Student: The target is an HTH hxlR-type domain-containing protein: MTSLSTCAAGRPHDVYDAQCPCRGILDLLADKWSALILGALEGGPMRFGELKRKLEGISPKVLTSCLRRLEDRDLVAREIFAEVPARVEYSLTALGADAAKPLQSLRDWVESNIQRFPDL

The starting nanobody, numbered sequentially, is: QVQLQESGGGLVQAGGSLRLSCAASGSTVRFYLMGWYRQAPGKQRELVAHSNKNGRTKYADSVKGRFTISRDNAKNTVYLQMNSLKPEDTAVYYCNAYEDLGGDRVKAYWGQGTQVTVSS

Computed backbone of the complex, before any changes:
């Protein structure tokens, strides 16, 4: 029995189908920290500590986990510079930059409309 | 003990080709990044090419289009196909690999180096 989703056999992918692999990508991109990481990296490569400082409230453990998930899907890549000690930077891949565009629209909407949520 | 073992170096005429190999032995460590640096006499060690576990590659500008890096993750082996060699490519070529230790921490491994000499 194949592990392929119900939408894989030539049918259009459907985010409302729990077995569709696109659901997993949507879950990743909808994660608050994943979305913020992709947004932060739009400005260029960043070191782990820079990301942690920019994403106020994130723990090192959570940041590590989020970066690994984004790397596994090739949305983010690490660059390693042969210094002593080695310097590591994170950056968007081309796919990551594409994915970051719709997330920018979401952030813009929230920032522009936050006054409509008075109980915060 | 993890050891990186280079092979494939030697003397070749300008315009010729060589294929370097580097195998990791003595461990089941899976490397995030594997690649090649080179150092010519009197010059600083420079990146030639590297490939991450997802197949994403980076090349020095001086070798783009002439060199191709490839990687066999199952064998923990990286290859460098060097075509259209120039006397300026003469250097000691070092295999290099990075183990992911979490966060921004990596452990660097280096081979002993293999001499490539390109005669005019």
């Amino acid at each position: 029995m194949t592990s392929l989703s119900t939408c894989a056999a030539g049918r259009p992918h459907d985010v409302y189908d729990a077995q569709c692999p696109c659901r997993g990508i949507l879950d990743l991109l909808a994660d608050k920290w994943s979305a913020l990481i992709l947004g932060a990296l739009e400005g260029g490569p960043m070191r782990f500590g820079e990301l942690k400082r920019k994403l106020e409230g994130i723990s090192p453990k959570v940041l590590t986990s989020c970066l690994r998930r984004l790397e596994d899907r090739d949305l983010v890549a690490r660059e390693i510079f042969a210094e002593v000690p080695a310097r590591v930077e994170y950056s968007l891949t081309a796919l990551g930059a594409d994915a970051a565009k719709p997330l920018q629209s979401l952030r813009d909407w929230v920032e522009s409309n936050i006054q409509r949520f008075p109980d915060l | 003990q993890v050891q990186l073992q280079e092979s494939g170096g030697g003397l070749v005429q300008a315009g010729g080709s060589l294929r370097l190999s580097c195998a990791a032995s003595g461990s089941t460590v899976r490397f995030y990044l594997m690649g090649w640096y080179r150092q010519a006499p009197g010059k600083q060690r420079e990146l030639v090419a590297h490939s991450n576990k997802n197949g994403r590659t980076k090349y020095a500008d001086s070798v783009k289009g002439r060199f191709t890096i490839s990687r066999d993750n199952a064998k923990n082996t990286v290859y460098l196909q060097m075509n259209s060699l120039k006397p300026e490519d003469t250097a000691v070529y070092y295999c290099n690999a990075y183990e992911d230790l979490g966060g921004d921490r990596v452990k660097a491994y280096w081979g002993q180096g293999t001499q490539v000499t390109v005669s005019s």

Tutor: Every structure and change in binding described here is computed, not measured.

Student: The first trial makes L33Q in CDR1 and R56Y in CDR2. What happens?

Tutor: L33 rests against target I80, while R56 forms a salt bridge with target D74 and touches target T93. The pair is expected to enhance affinity and becomes the parent sequence, the design that later trials modify. Q33 still touches I80 and adds a hydrogen bond to its backbone; Y56 hydrogen-bonds to D74 and lies against it and T93. Combining packing with hydrogen bonding probably helps, though neither mutation can be credited alone.

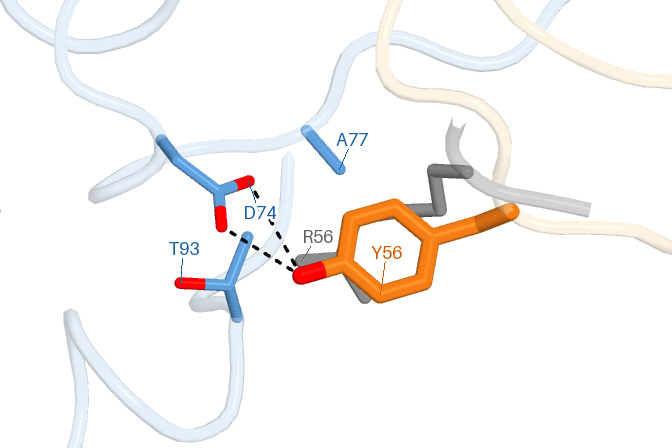
R56Y near target D74, A77 and T93, with the old side chain gray, the new one orange and target residues blue. Each close-up shows one of several predicted models, with close polar atoms joined by dashes; the description keeps to bonds found in a majority of the models.

Student: What about G102S with D104G, in CDR3?

Tutor: G102 only grazes target T64, R68 and R78, and D104 leans on target F48 and V88. The calculation strongly disfavors this pair. S102 finds no lasting contact, G104 hardly reaches the target, and the binder shifts, losing Q33's hydrogen bond. Moving a glycine may reshape the loop.

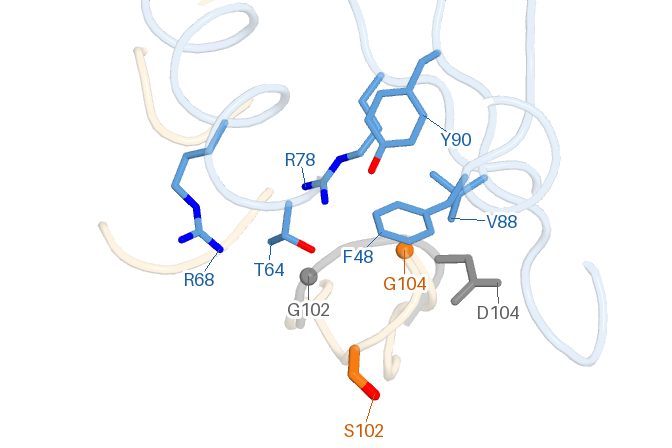
D104G and G102S near target F48, R68, R78 and V88.

Student: And replacing two CDR3 acids, with D100Q and D104Q?

Tutor: D100 forms salt bridges with target R68 and R78, despite lying near the negative target E71; D104 touches F48 and V88. These mutations are predicted to be very damaging. No reliable pose emerges, so new contacts are unknown, but neutral glutamine cannot replace those salt bridges.

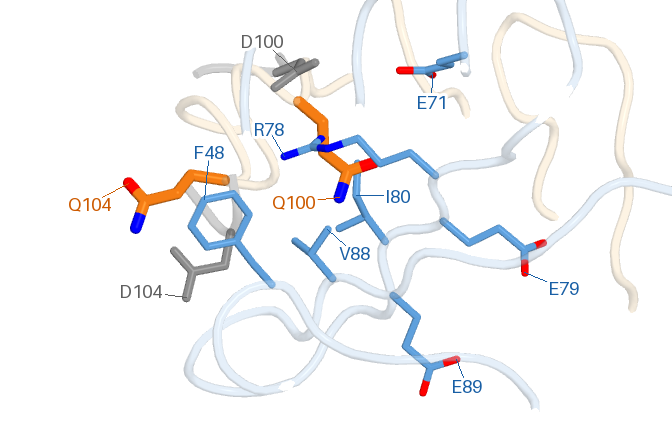
D100Q and D104Q laid onto the earlier pose, near target F48, E71 and R78.

Student: How do Y98T and G103D fare in the same loop?

Tutor: Y98 lies against target I80 and A82, and G103's backbone hydrogen-bonds to target R78 and Y90. The variant is far less likely to bind, by the model. Its placement is uncertain. Threonine may cover too little surface, or aspartate may crowd a close backbone approach.

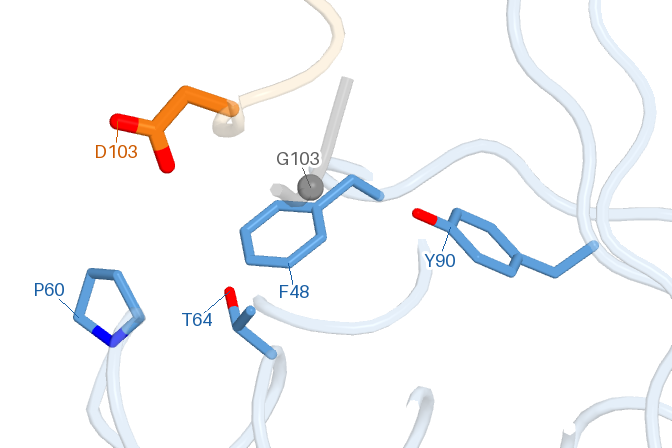
G103D near target F48, T64 and Y90.

Student: Suppose we make Y98M and D100E.

Tutor: Y98 covers target I80 and A82, while D100 pairs with both target arginines. This combination is predicted to be tolerated, with about the same affinity, so the parent sequence stays. The pose shifts: M98 keeps both contacts, and E100 bridges only to R78. New framework contacts, including binder L47 against target F81, may offset lost bonds to target D74.

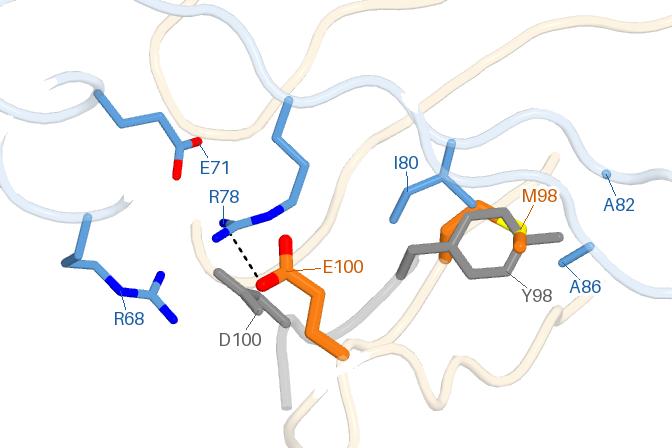
D100E and Y98M near target R68, R78, I80 and A82.

Student: What does R105D do alone?

Tutor: R105, in CDR3, hydrogen-bonds to target R78 through its backbone. Reversing its charge is expected to reduce affinity sharply. D105 scarcely meets R78, and binder Y98 loses target A82. Since the original bond uses the backbone, the arginine side chain may act indirectly, by supporting the loop's shape.

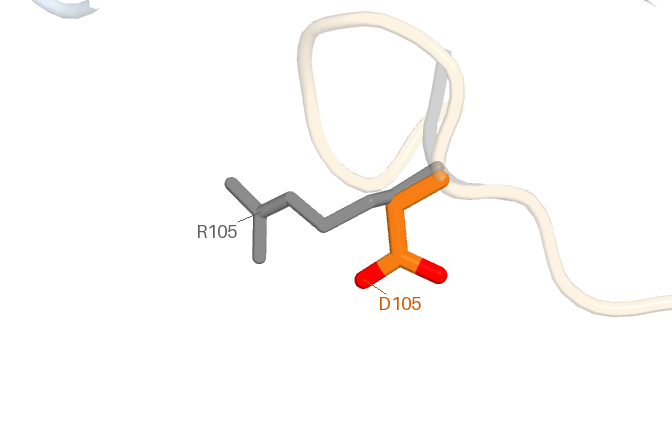
R105D, with no target residue close enough to draw.

Student: In CDR2, what about Y56F and K58M?

Tutor: Y56 hydrogen-bonds to target D74 and touches T93; K58 rests on target F81. Together the mutations are predicted to diminish binding greatly. The model cannot place this binder with confidence. Removing both a hydroxyl and a positive charge probably suits this acidic part of the target poorly.

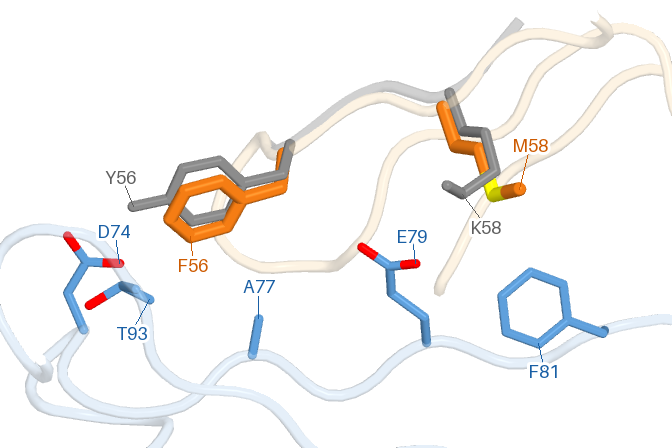
Y56F and K58M near target D74, E79, F81 and T93.

Student: How about Y98G and V106P in CDR3?

Tutor: Both original residues touch target I80, and Y98 also reaches A82. The calculation heavily disfavors the pair. There is no dependable pose, but glycine removes a packing surface and proline constrains the backbone, so either could disturb the cover over I80.

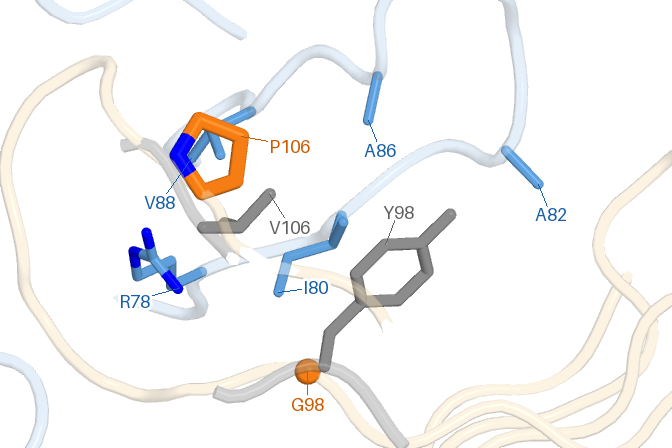
V106P and Y98G near target I80, A82 and V88.

Student: And D100E paired with K58V?

Tutor: D100 bridges to target R68 and R78, and K58 touches target F81. This variant is much less likely to bind, by the model. Its binding position is unresolved. D100E was tolerated alongside Y98M, which casts suspicion on K58V without isolating it.

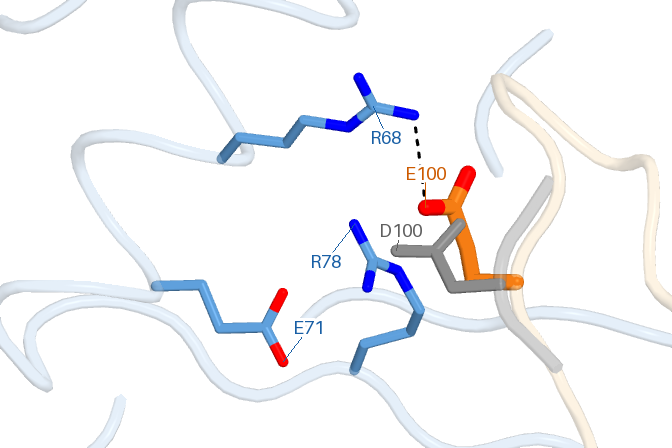
D100E near target R68, E71 and R78.

Student: What happens with just H50I?

Tutor: H50, in CDR2, hydrogen-bonds to target E79. Isoleucine is expected to reduce affinity. It touches E79 but cannot hydrogen-bond to it, and binder N54 and Y56 lose their bonds to target D74. Salt bridges gained by binder K53 and K58 apparently do not make up for those losses.

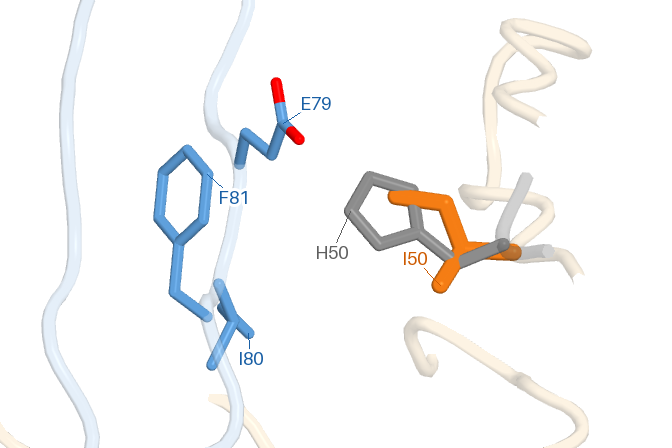
H50I near target E79, I80 and F81.

Student: What if two arginines go in, Y56R and V106R?

Tutor: Y56 contacts target D74 and T93, and V106 sits against target I80. The pair is predicted to be severely damaging. No trustworthy pose is found. The starting design already had R56, so a long, charged residue beside hydrophobic I80 is the likelier problem, though that is not tested alone.

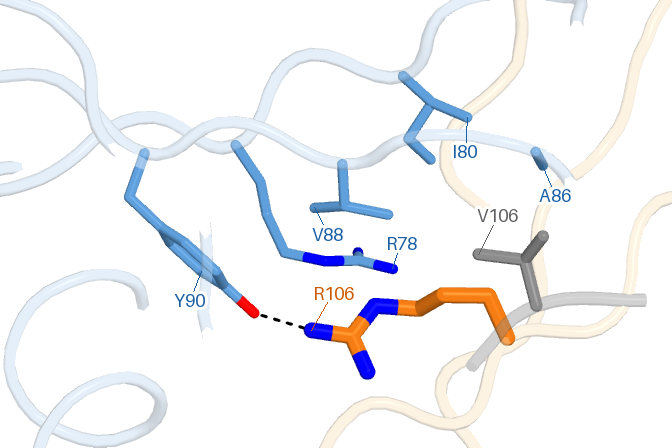
V106R near target R78, I80 and V88.

Student: How do Y32V in CDR1 and D104E in CDR3 compare?

Tutor: Y32 has no persistent target contact in the parent sequence, while D104 touches target F48 and V88. The mutations are predicted to boost binding, and both join the parent sequence. V32 brushes target R78 and I80, and E104 retains F48. The benefit may be indirect, as binder K53 and K58 gain salt bridges to target D72 and E79, respectively.

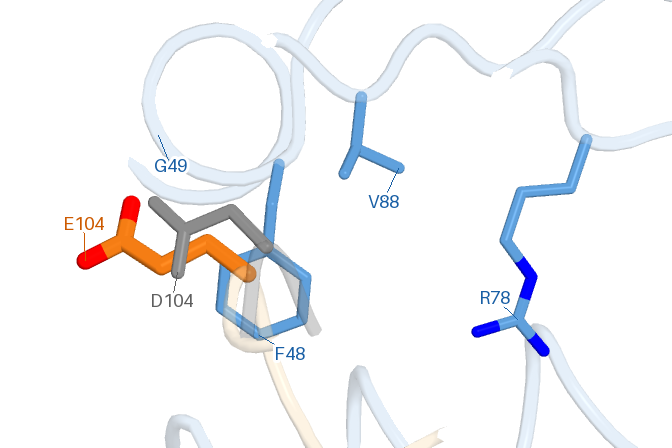
D104E near target F48, R78 and V88.

Student: From there, what about V32G and H50R?

Tutor: V32 only skims target R78 and I80; H50 lies against target E79 and hydrogen-bonds to it. The calculation disfavors this pair. R50 forms a salt bridge with E79, but G32 makes no stable contact and binder G103 loses its backbone bond to target T64. Arginine's length or glycine's flexibility may outweigh the new charge pairing.

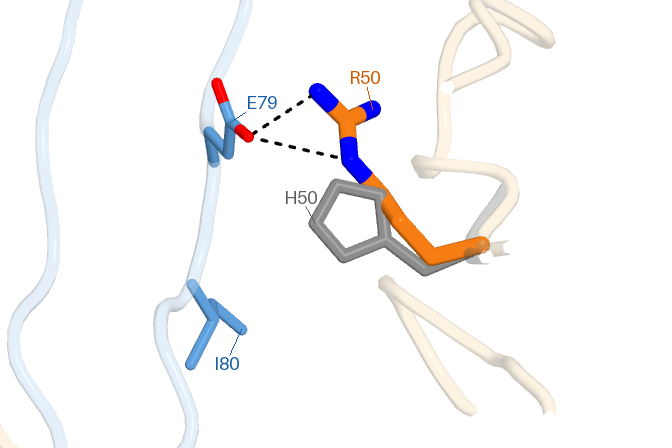
H50R near target E79 and I80.

Student: What do Y98I and D100G give?

Tutor: Y98 touches target I80, and D100 holds target R68 and R78. The mutations are expected to reduce affinity substantially. I98 still meets I80, but G100 has no sustained contact, and binder K53 lets go of target E71 and D72. Losing the salt bridges is a plausible cause, though Y98I may contribute.

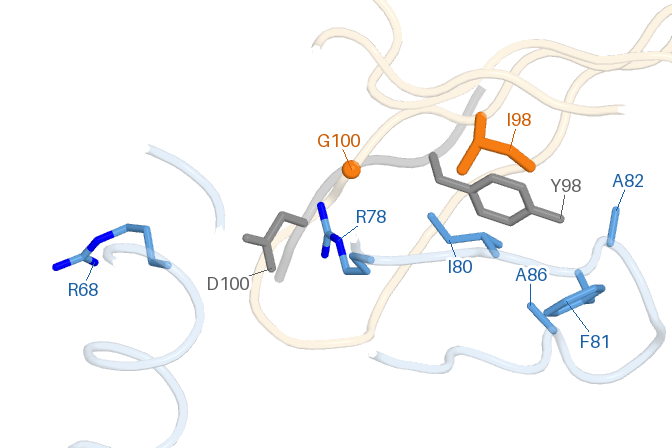
Y98I and D100G near target R68, R78 and I80.

Student: And Y56E with D100T?

Tutor: Y56 hydrogen-bonds to target D74, while D100 pairs with the two target arginines. This variant is less likely to bind, by the model. E56 puts a negative charge beside D74, and T100 offers only a hydrogen bond to R78. Both probably worsen the charge match.

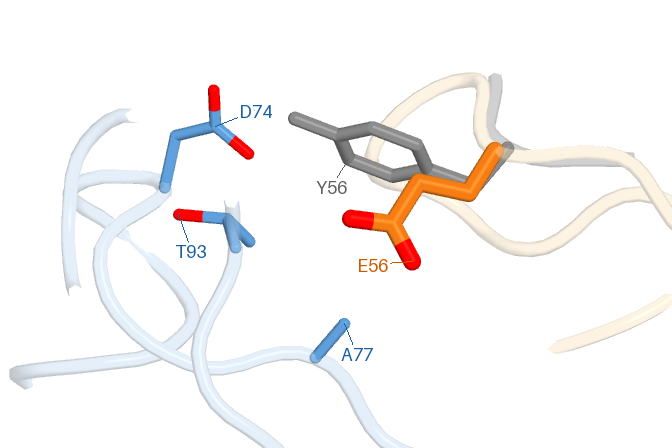
Y56E near target D74, A77 and T93.

Student: What about Y56H by itself?

Tutor: The tyrosine lies against target D74 and T93 and hydrogen-bonds to D74. Histidine is predicted to be advantageous and is carried into the parent sequence. It preserves all those contacts, and binder N54 now also packs against D74. The smaller ring may let CDR2 settle more closely.

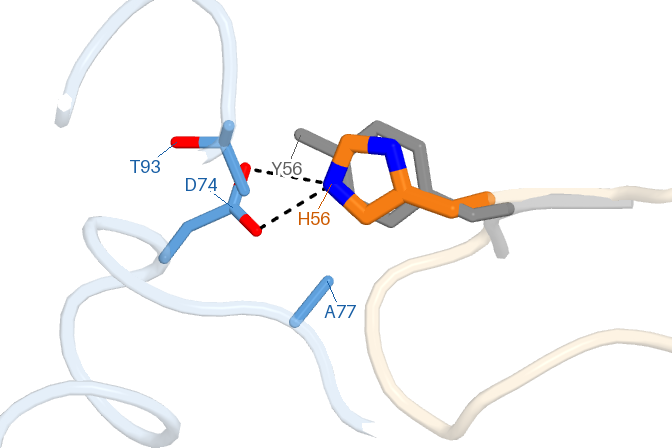
Y56H near target D74, A77 and T93.

Student: How does Y98L do on that background?

Tutor: Y98 rests on target I80. Leucine is predicted to diminish binding markedly. It still touches I80, but binder H50 loses target E79 and binder K53 no longer packs on target E71. Position 98 may therefore influence how the whole binder sits.

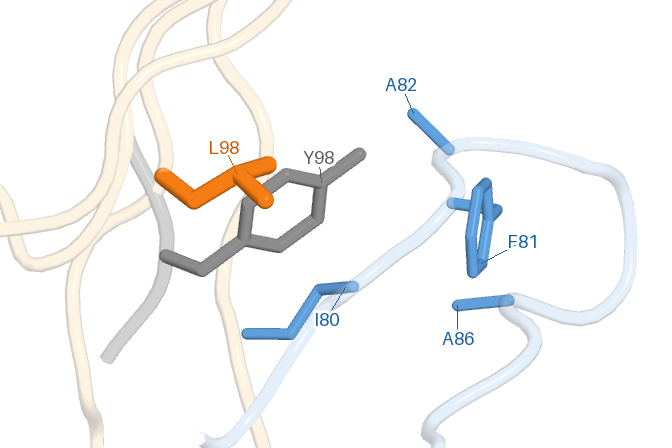
Y98L near target I80, F81 and A82.

Student: What about N54G in CDR2 with E104F in CDR3?

Tutor: N54 hydrogen-bonds to target D74 and the backbone of target E71, while E104 touches target F48. The pair is strongly disfavored by the calculation. F104 keeps the F48 contact, but G54 makes no lasting one. Losing asparagine's bonds probably hurts, although phenylalanine's bulk could too.

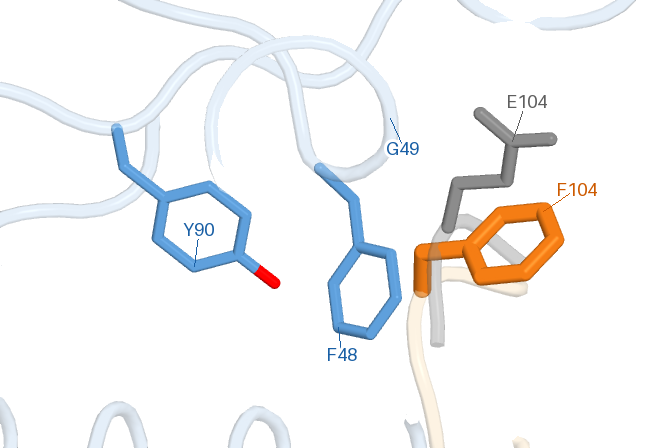
E104F near target F48, G49 and Y90.

Student: And Y98D?

Tutor: Again, the tyrosine's partner is target I80. Aspartate is expected to reduce affinity. D98 still touches I80, and the contacts do not explain why this charged residue costs less than leucine did.

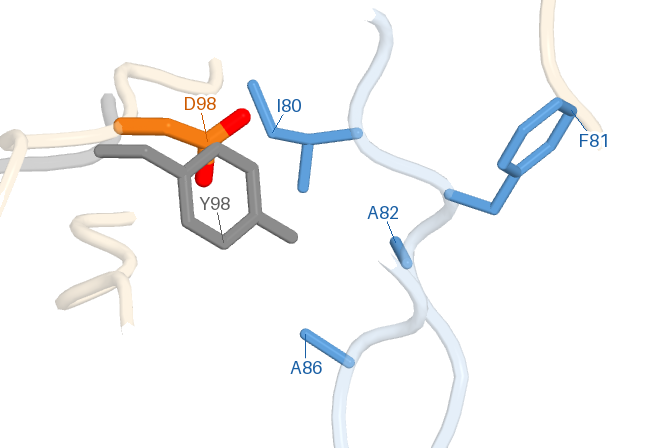
Y98D near target I80, F81 and A82.

Student: Which design comes out best overall?

Tutor: The one carrying Y32V, L33Q, R56H and D104E. It has a confidently modelled interface and is expected to enhance affinity greatly over the start.

Its sequence is: QVQLQESGGGLVQAGGSLRLSCAASGSTVRFVQMGWYRQAPGKQRELVAHSNKNGHTKYADSVKGRFTISRDNAKNTVYLQMNSLKPEDTAVYYCNAYEDLGGERVKAYWGQGTQVTVSS

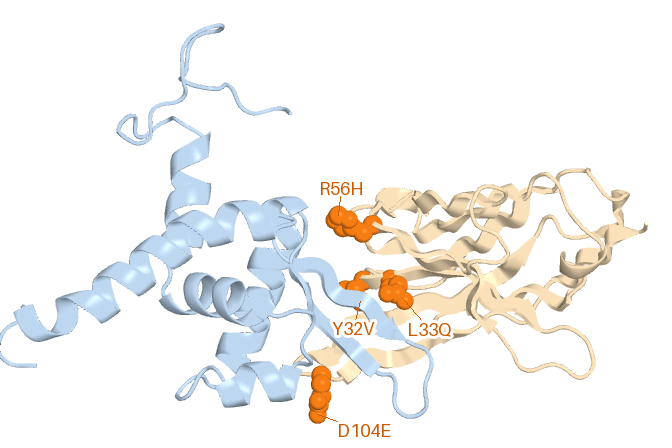
The whole final complex, with the target pale blue, the binder pale orange and side chains that differ from the start as orange spheres.

Student: So what does this target want from a binder?

Tutor: The predictions favor hydrogen-bonding and positive side chains in CDR2, facing the target's acids. Binder H50 and K58 engage target E79, K53 pairs with target D72, and N54 and H56 bond to target D74. At binder position 56, a ring that can hydrogen-bond does well, especially histidine.

In CDR3, they favor an acid at 100 facing target R68 and R78, glycine at 103 for a close backbone approach, and arginine at 105. Around target I80, they favor Q33, which also bonds to its backbone, together with Y98 and the compact, hydrophobic V106. Binder V32 and E104 are favored as a pair, with E104 against target F48, while framework Y37 and W110 cover target A82.

They discourage isoleucine at binder position 50, leucine or aspartate at 98, and aspartate at 105. With less certainty, since these mutations came in pairs, avoid removing the charge at 58 or 100, stripping away the side chain at 54, placing an acid beside target D74, or putting proline or arginine at 106.